Designing a nanobody against Vibrionaceae 8-oxo-dGTP diphosphatase

This site on 8-oxo-dGTP diphosphatase from Vibrionaceae poses a problem of mixed chemistry. Leucines and aromatic rings lie among lysines, an arginine and exposed backbone, so a binder has to cover greasy surface without stranding polar groups. Every structure and binding outcome here is computed, and none is measured.

Target: MVKFFHVVAAIILNRTKSKIFITKRFKNLHKGGYWEFPGGKIEVGENPEKALVRELNEEVGIVVKKFSYFGGLFHCYLDRRLQLDFFVVYRFDNYPFGKEGQEGRWVKINELENYQFPEANTRILQNIKKLLGGGLCLNLGPVR

Starting nanobody: EVQLVESGGGLVQAGGSLRLSCVASGIIIENHGLAWYRQPPGNERDWVATIIGELELYADSVKGRFTVSRDNAKNTLYLQMNSLEPEDTATYYCWDFQTEIWGQGTLVTVSS

Predicted structure:
């Protein structure tokens, strides 16, 4: 009846931790032309970490060395439930590129808001800016 | 109830050191993204440092002087502050990304 998808995604940091590598969906696919974080579905018999390592090698050609869990999103559509688990990847071998032919780009963290992402990513983009962007100023309400 | 409680603030001379603690209750912070923020008097809250797993990130103004760390057995986040300057005077807050809860803050005053 309702389909469930469990997906891993990567926040790939450059060496200075100032940029994130993102890829553009092929124009002929659902949400084509939107930007996305590299990743994919967890396969039968995989844990999320193995799926992350496999997907990043397949899609962007890197060999993951160090990563940490960043956070998760659960999103309900009319016809599906989506669990996305995000990992920050901060050490890897090789240089990332669109290994499947997609466009890939290093983007400054404070410029991510200039790129169109699917709406399901709104919260993770805010959290990336807050935790990884640095220098955020927050207005404080009264302590209650 | 989930709470974050900061401690270790106080008055210190310029060039001195302090270690701040943030003790969590009602949650287990292992594998959480955690951050320190500070609010100088009359100013907005500014990011100081973040810890995610083994990844540590620092604002440029504190790099090389401050160290963030975590003790999972004590469910506690730390901020070691060395070579303090008067400009470090602020109320320091911890923040847990997963729950989006702030602590109550601990005041640090650095005298010249």
């Amino acid at each position: 009846m309702v389909k469930f998808f469990h997906v891993v995604a990567a926040i790939i940091l450059n060496r200075t931790k100032s940029k994130i590598f993102i890829t553009k969906r092929f124009k002929n696919l659902h949400k084509g032309g939107y930007w996305e974080f590299p990743g994919g579905k967890i396969e039968v018999g995989e844990n999320p970490e193995k799926a992350l390592v496999r997907e990043l090698n397949e899609e962007v050609g890197i060999v993951v060395k160090k990563f940490s869990y960043f956070g998760g999103l659960f999103h309900c559509y009319l016809d599906r439930r989506l669990q996305l688990d995000f990992f920050v990847v901060y050490r890897f071998d090789n240089y990332p590129f669109g290994k499947e032919g997609q466009e890939g780009r290093w983007v400054k963290i404070n410029e991510l808001e200039n790129y169109q992402f699917p709406e399901a990513n709104t919260r993770i983009l805010q959290n990336i800016k807050k935790l990884l962007g640095g220098g955020l100023c927050l207005n404080l309400g009264p302590v209650r | 109830e989930v709470q974050l409680v900061e401690s270790g603030g106080g008055l210190v001379q310029a060039g001195g050191s302090l270690r701040l603690s943030c003790v969590a209750s009602g949650i287990i912070i292992e594998n959480h993204g955690l951050a320190w923020y500070r609010q100088p008097p009359g100013n907005e809250r500014d990011w100081v440092a973040t810890i995610i797993g083994e990844l540590e990130l620092y604002a440029d103004s504190v790099k090389g002087r401050f160290t963030v760390s975590r003790d999972n057995a004590k469910n506690t986040l730390y901020l070691q502050m060395n070579s303090l300057e008067p400009e470090d005077t602020a109320t320091y807050y911890c923040w847990d990304f997963q729950t989006e809860i702030w602590g109550q803050g601990t005041l640090v005053t650095v005298s010249s």

Numbering runs sequentially along each chain, without an antibody scheme. The binder's CDR2 meets target strand residues K66, S68, F70, V88 and Y90, while CDR3 reaches helical residues R123, N127, K130 and L131. Every substitution is in the binder and is made on the current lead, initially the starting nanobody.

1. What happens with I52P in CDR2 and F97L in CDR3? Prediction: Predicted binding is far weaker. In the lead, I52 touches target F70 and hydrogen-bonds through its backbone to S68, while F97 covers target F70, G71, N127 and L131. The variant cannot be placed reliably. Proline may distort the backbone, but neither substitution is tested alone.

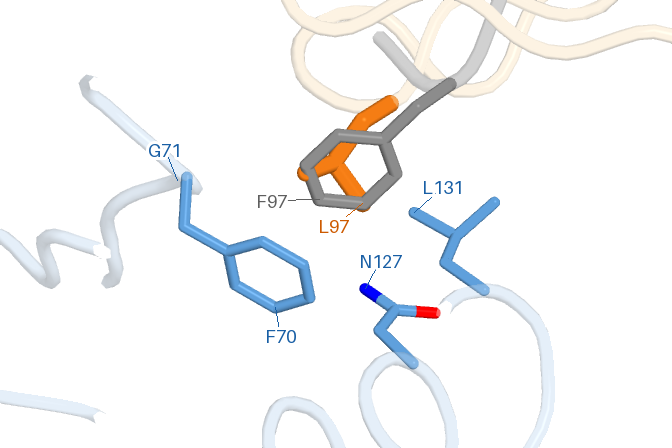
F97L is shown with the old side chain gray, the new one orange, and target F70, G71, N127 and L131 blue. Dashes in these pictures mark polar contacts in a single prediction; a bond that most other predictions lack is treated as absent in the text.

2. How do I52R and L57E, both in CDR2, fare? Prediction: The pair comes out far behind, with no dependable pose. Binder I52 normally rests on target F70, and L57 on target K17 and L132. Putting charges against these largely nonpolar surfaces is plausibly costly.

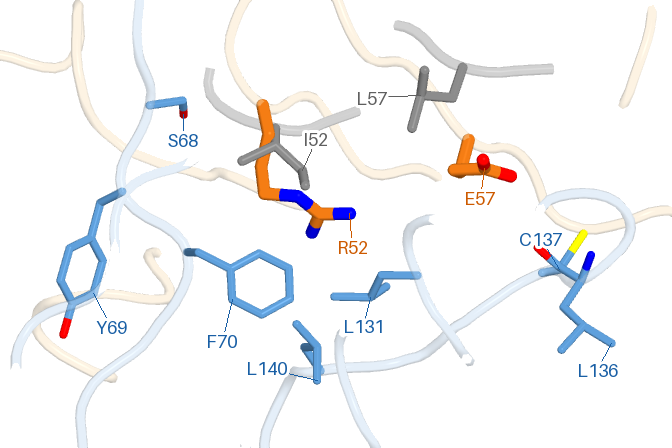
I52R and L57E appear with target S68, Y69, F70 and L131.

3. What follows from T50V and G53H in CDR2? Prediction: Computed binding is much weaker, and the pose is uncertain. Valine lacks the hydroxyl with which T50 can bond to the target L131 backbone, and histidine adds bulk where G53 grazes target S68. Either could be responsible.

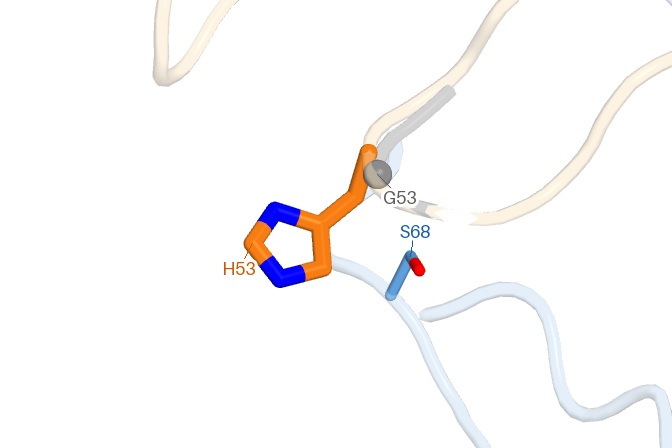
G53H is laid onto the earlier design's pose beside target S68.

4. What about G53L with F97Y? Prediction: This variant falls far behind and has no trustworthy pose. Leucine replaces a flexible glycine near target S68, while tyrosine adds a hydroxyl to the ring lying against target F70 and L131. Crowding is one possible cause.

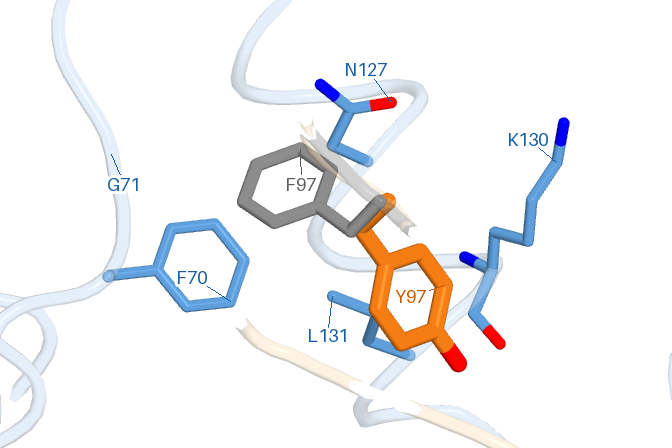
F97Y is laid onto the earlier pose near target F70, N127 and L131.

5. What does F97H do alone? Prediction: Predicted binding is stronger, and this variant becomes the current lead. H97 keeps phenylalanine's contacts with target N127 and L131, and trades packing on target F70 and G71 for a hydrogen bond to the F70 backbone. A polar ring seems to suit this strand's exposed backbone.

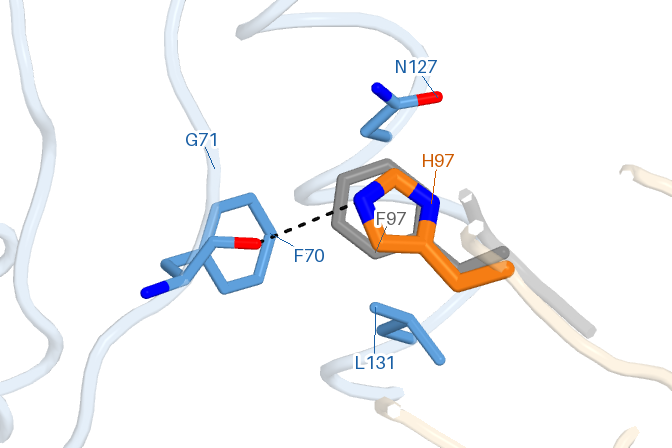
F97H sits among target F70, G71, N127 and L131.

6. How does CDR2 respond to G53T and E54D? Prediction: The variant comes out behind. T53 only brushes target S68 and Y69. The shorter acid at 54 exchanges a salt bridge with target K66 for hydrogen bonds to S68 and Y90, and binder Y37 loses target L138. Lost charge pairing or reduced loop flexibility could matter.

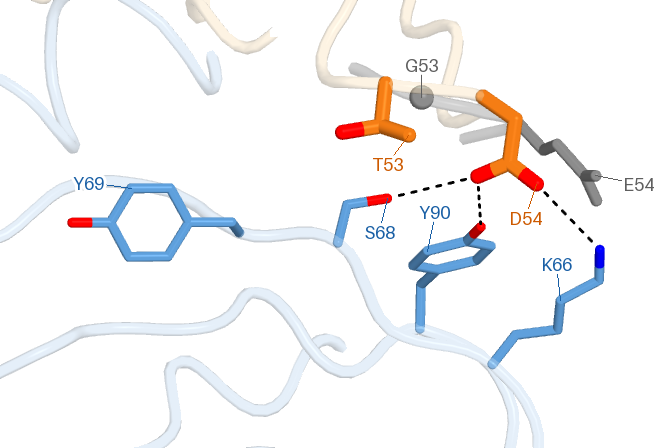
G53T and E54D are drawn with target K66, S68, Y69 and Y90.

7. And E54D by itself? Prediction: Modelled binding is about unchanged, so the lead keeps E54. Here D54 retains the salt bridge to target K66 and bonds to Y90, although framework contacts with target L138 and L140 disappear. This points to G53T, alone or in combination, as the previous variant's problem.

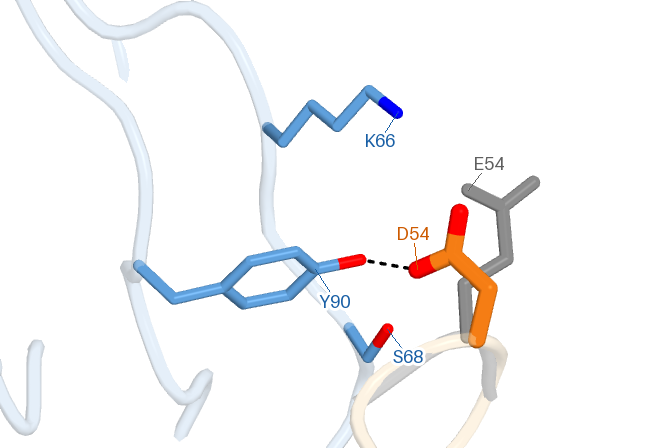
E54D appears beside target K66, S68 and Y90.

8. What is the effect of L57P in CDR2? Prediction: Expected binding is far weaker. Leucine lies against target K17 and L132, whereas proline holds no lasting contact. New contacts from binder E54 and E100 do not compensate, suggesting that leucine's packing or backbone shape matters.

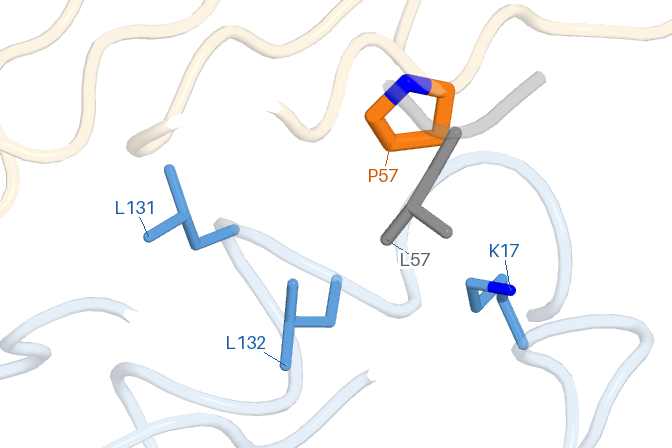
L57P is shown with target K17, L131 and L132.

9. How does I52L perform alongside E100S in CDR3? Prediction: It comes out far ahead, and both substitutions enter the current lead. Where I52 touches target F70 and L131, L52 meets target S68 and V88. S100 gives up the salt bridge to target R123 and finds no steady partner. Leucine's different branching may fit the strands better, though its contribution is not isolated.

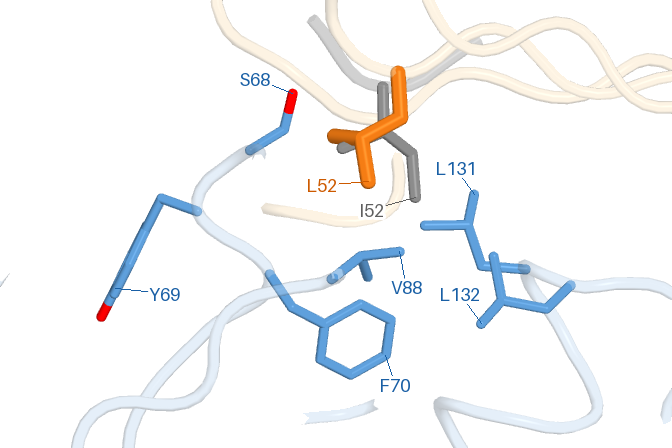
I52L is drawn with target S68, F70, V88 and L131.

10. What do H97N and S100E do to CDR3? Prediction: Predicted binding is stronger, making this the current lead. N97 preserves histidine's bond to the target F70 backbone and its packing on F70 and L131, but no longer rests on N127. The restored E100 pairs with target R123 and hydrogen-bonds to N127, which binder W95 now touches too. A better hold on the helix may explain the gain, but the two substitutions cannot be separated.

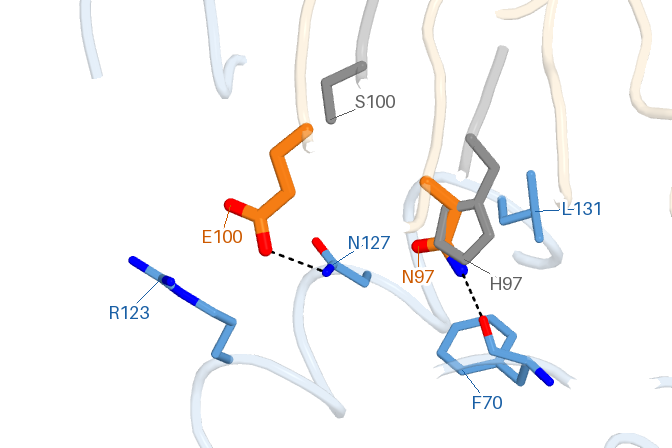
H97N and S100E appear with target F70, R123, N127 and L131.

11. How does L52Y compare? Prediction: It finishes far behind. Leucine contacts target S68 and V88; tyrosine also reaches Y69, F70 and L131 and bonds to the backbone of target residues 68 to 70. Binder E100 loses packing on target N127, but the contacts do not explain so large a drop. Burying the hydroxyl may cost more than its bonds return.

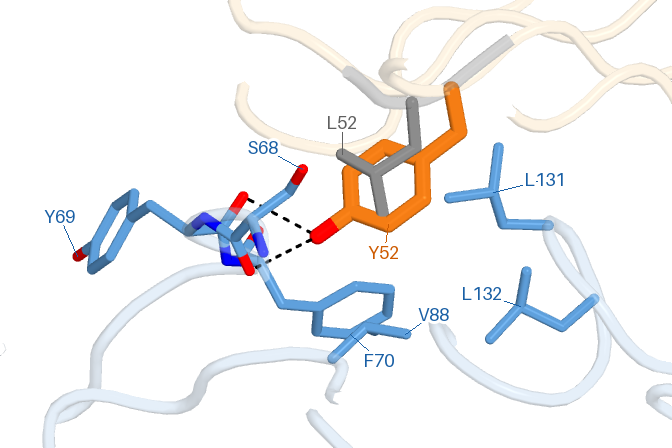
L52Y sits among target S68, Y69, F70, V88 and L131.

12. What comes of T50M with E100K? Prediction: Computed binding is much weaker. M50 loses threonine's bond to the target L131 backbone, and K100 leaves target R123 and N127 to skim Y69. The pose shifts, and binder Y37 loses its bond to target K130. Extra bulk at 50 and charge repulsion at 100 are both plausible causes.

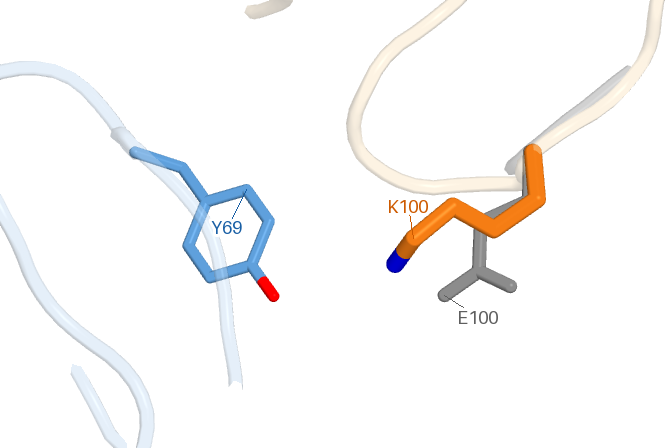
E100K is shown near target Y69, with the old binder laid onto the new pose.

13. What does A35M do in CDR1? Prediction: The variant lands far behind. Alanine scarcely reaches target L131, while methionine presses on K130 and L131. Binder Y37 loses its bond to the target K130 backbone, and E100 its packing on target N127, so the longer side chain may crowd the helix.

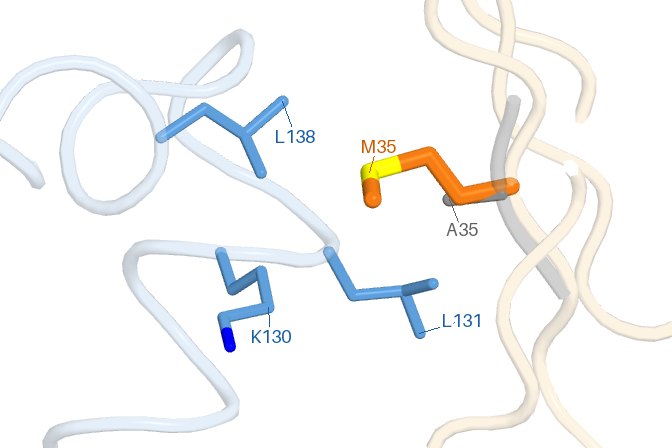
A35M appears with target K130, L131 and L138.

14. How do L52F and L55F fare together in CDR2? Prediction: They come out about level, and both leucines stay. F52 adds target Y69, F70 and L131 to leucine's contacts, and F55 extends from target K17 to L13, Y90 and L132. Broader contact brings no clear gain. A ring at 52 seems tolerable, at least without a hydroxyl and alongside F55.

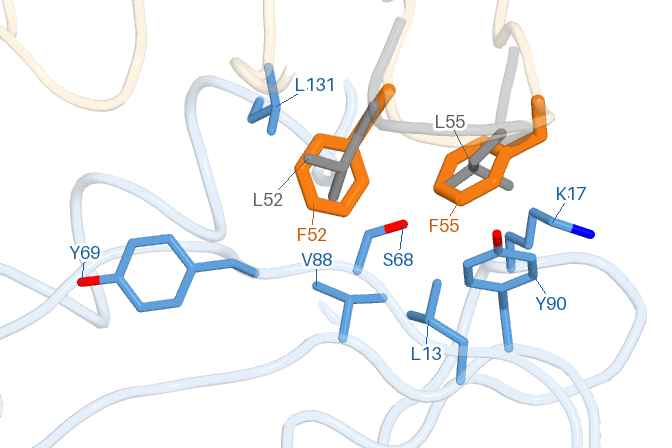
L52F and L55F are drawn with target L13, K17, S68, V88 and Y90.

15. What about L34M in CDR1? Prediction: Modelled binding is essentially the same, and L34 stays. Both side chains only graze target L131, consistent with a peripheral role. A new bond from binder N97 to target N127 brings no evident benefit.

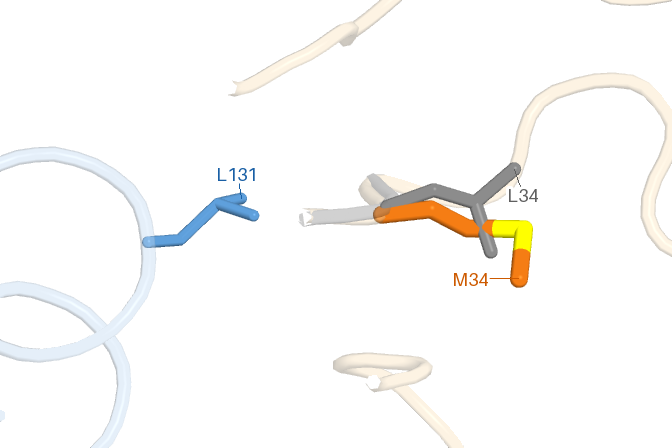
L34M is shown beside target L131.

16. What happens with G33N in CDR1? Prediction: Predicted binding is far weaker. Glycine hardly meets target L131, whereas asparagine rests on it and bonds to the target F70 backbone. The pose moves, binder N97 loses its own bond to F70, and binder E54 and W95 lose packing on target Y90 and N127, respectively. The two asparagines may compete for one stretch of backbone.

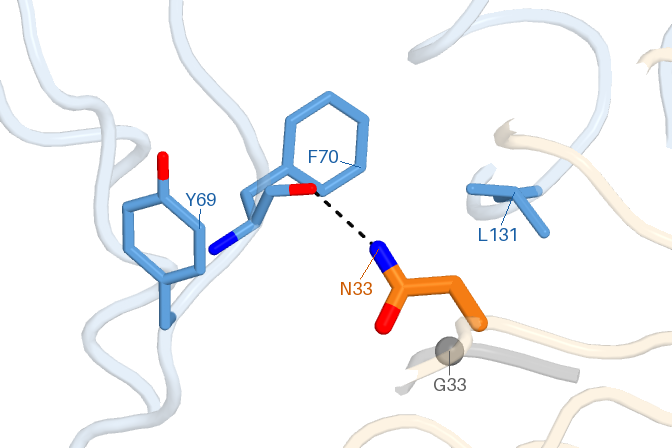
G33N appears with target Y69, F70 and L131.

17. How does T50S compare? Prediction: It roughly ties, so T50 remains. Serine keeps both the packing on target L131 and the bond to its backbone, suggesting that threonine's hydroxyl matters more than its methyl group.

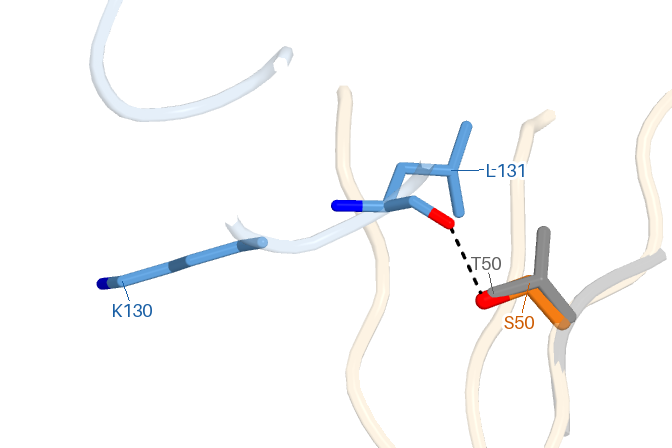
T50S is drawn with target K130 and L131.

The best design overall is variant 10, which differs from the start by I52L and F97N. Its predicted binding is far stronger than the starting nanobody's, and its interface is modelled with confidence.

Final nanobody: EVQLVESGGGLVQAGGSLRLSCVASGIIIENHGLAWYRQPPGNERDWVATILGELELYADSVKGRFTVSRDNAKNTLYLQMNSLEPEDTATYYCWDNQTEIWGQGTLVTVSS

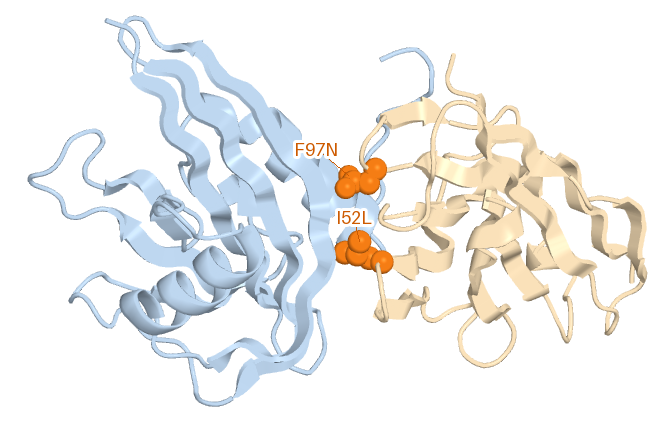
The final complex shows the target in pale blue and the binder in pale orange, with side chains that differ from the start as orange spheres.

The predictions favor a binder that combines moderate nonpolar packing with hydrogen bonds to the target backbone. Leucine suits binder position 52, against target S68 and V88, and position 57, against target K17 and L132, while binder W95 covers the helix. The backbone bonds come from a small hydroxyl residue at 50 to target L131, asparagine or histidine at 97 to target F70, and framework Y37 to target K130. Acids at 54 and 100 pair with target K66 and R123, although one lead does without the latter pair.

The predictions also favor keeping binder positions 33, 35 and probably 53 small. They disfavor proline at 57 and tyrosine at 52. On evidence from paired substitutions only, they also disfavor proline or arginine at 52, glutamate at 57, nonpolar residues at 50 and lysine at 100. Extra contacts alone do not ensure stronger predicted binding, especially when they displace an existing backbone hydrogen bond.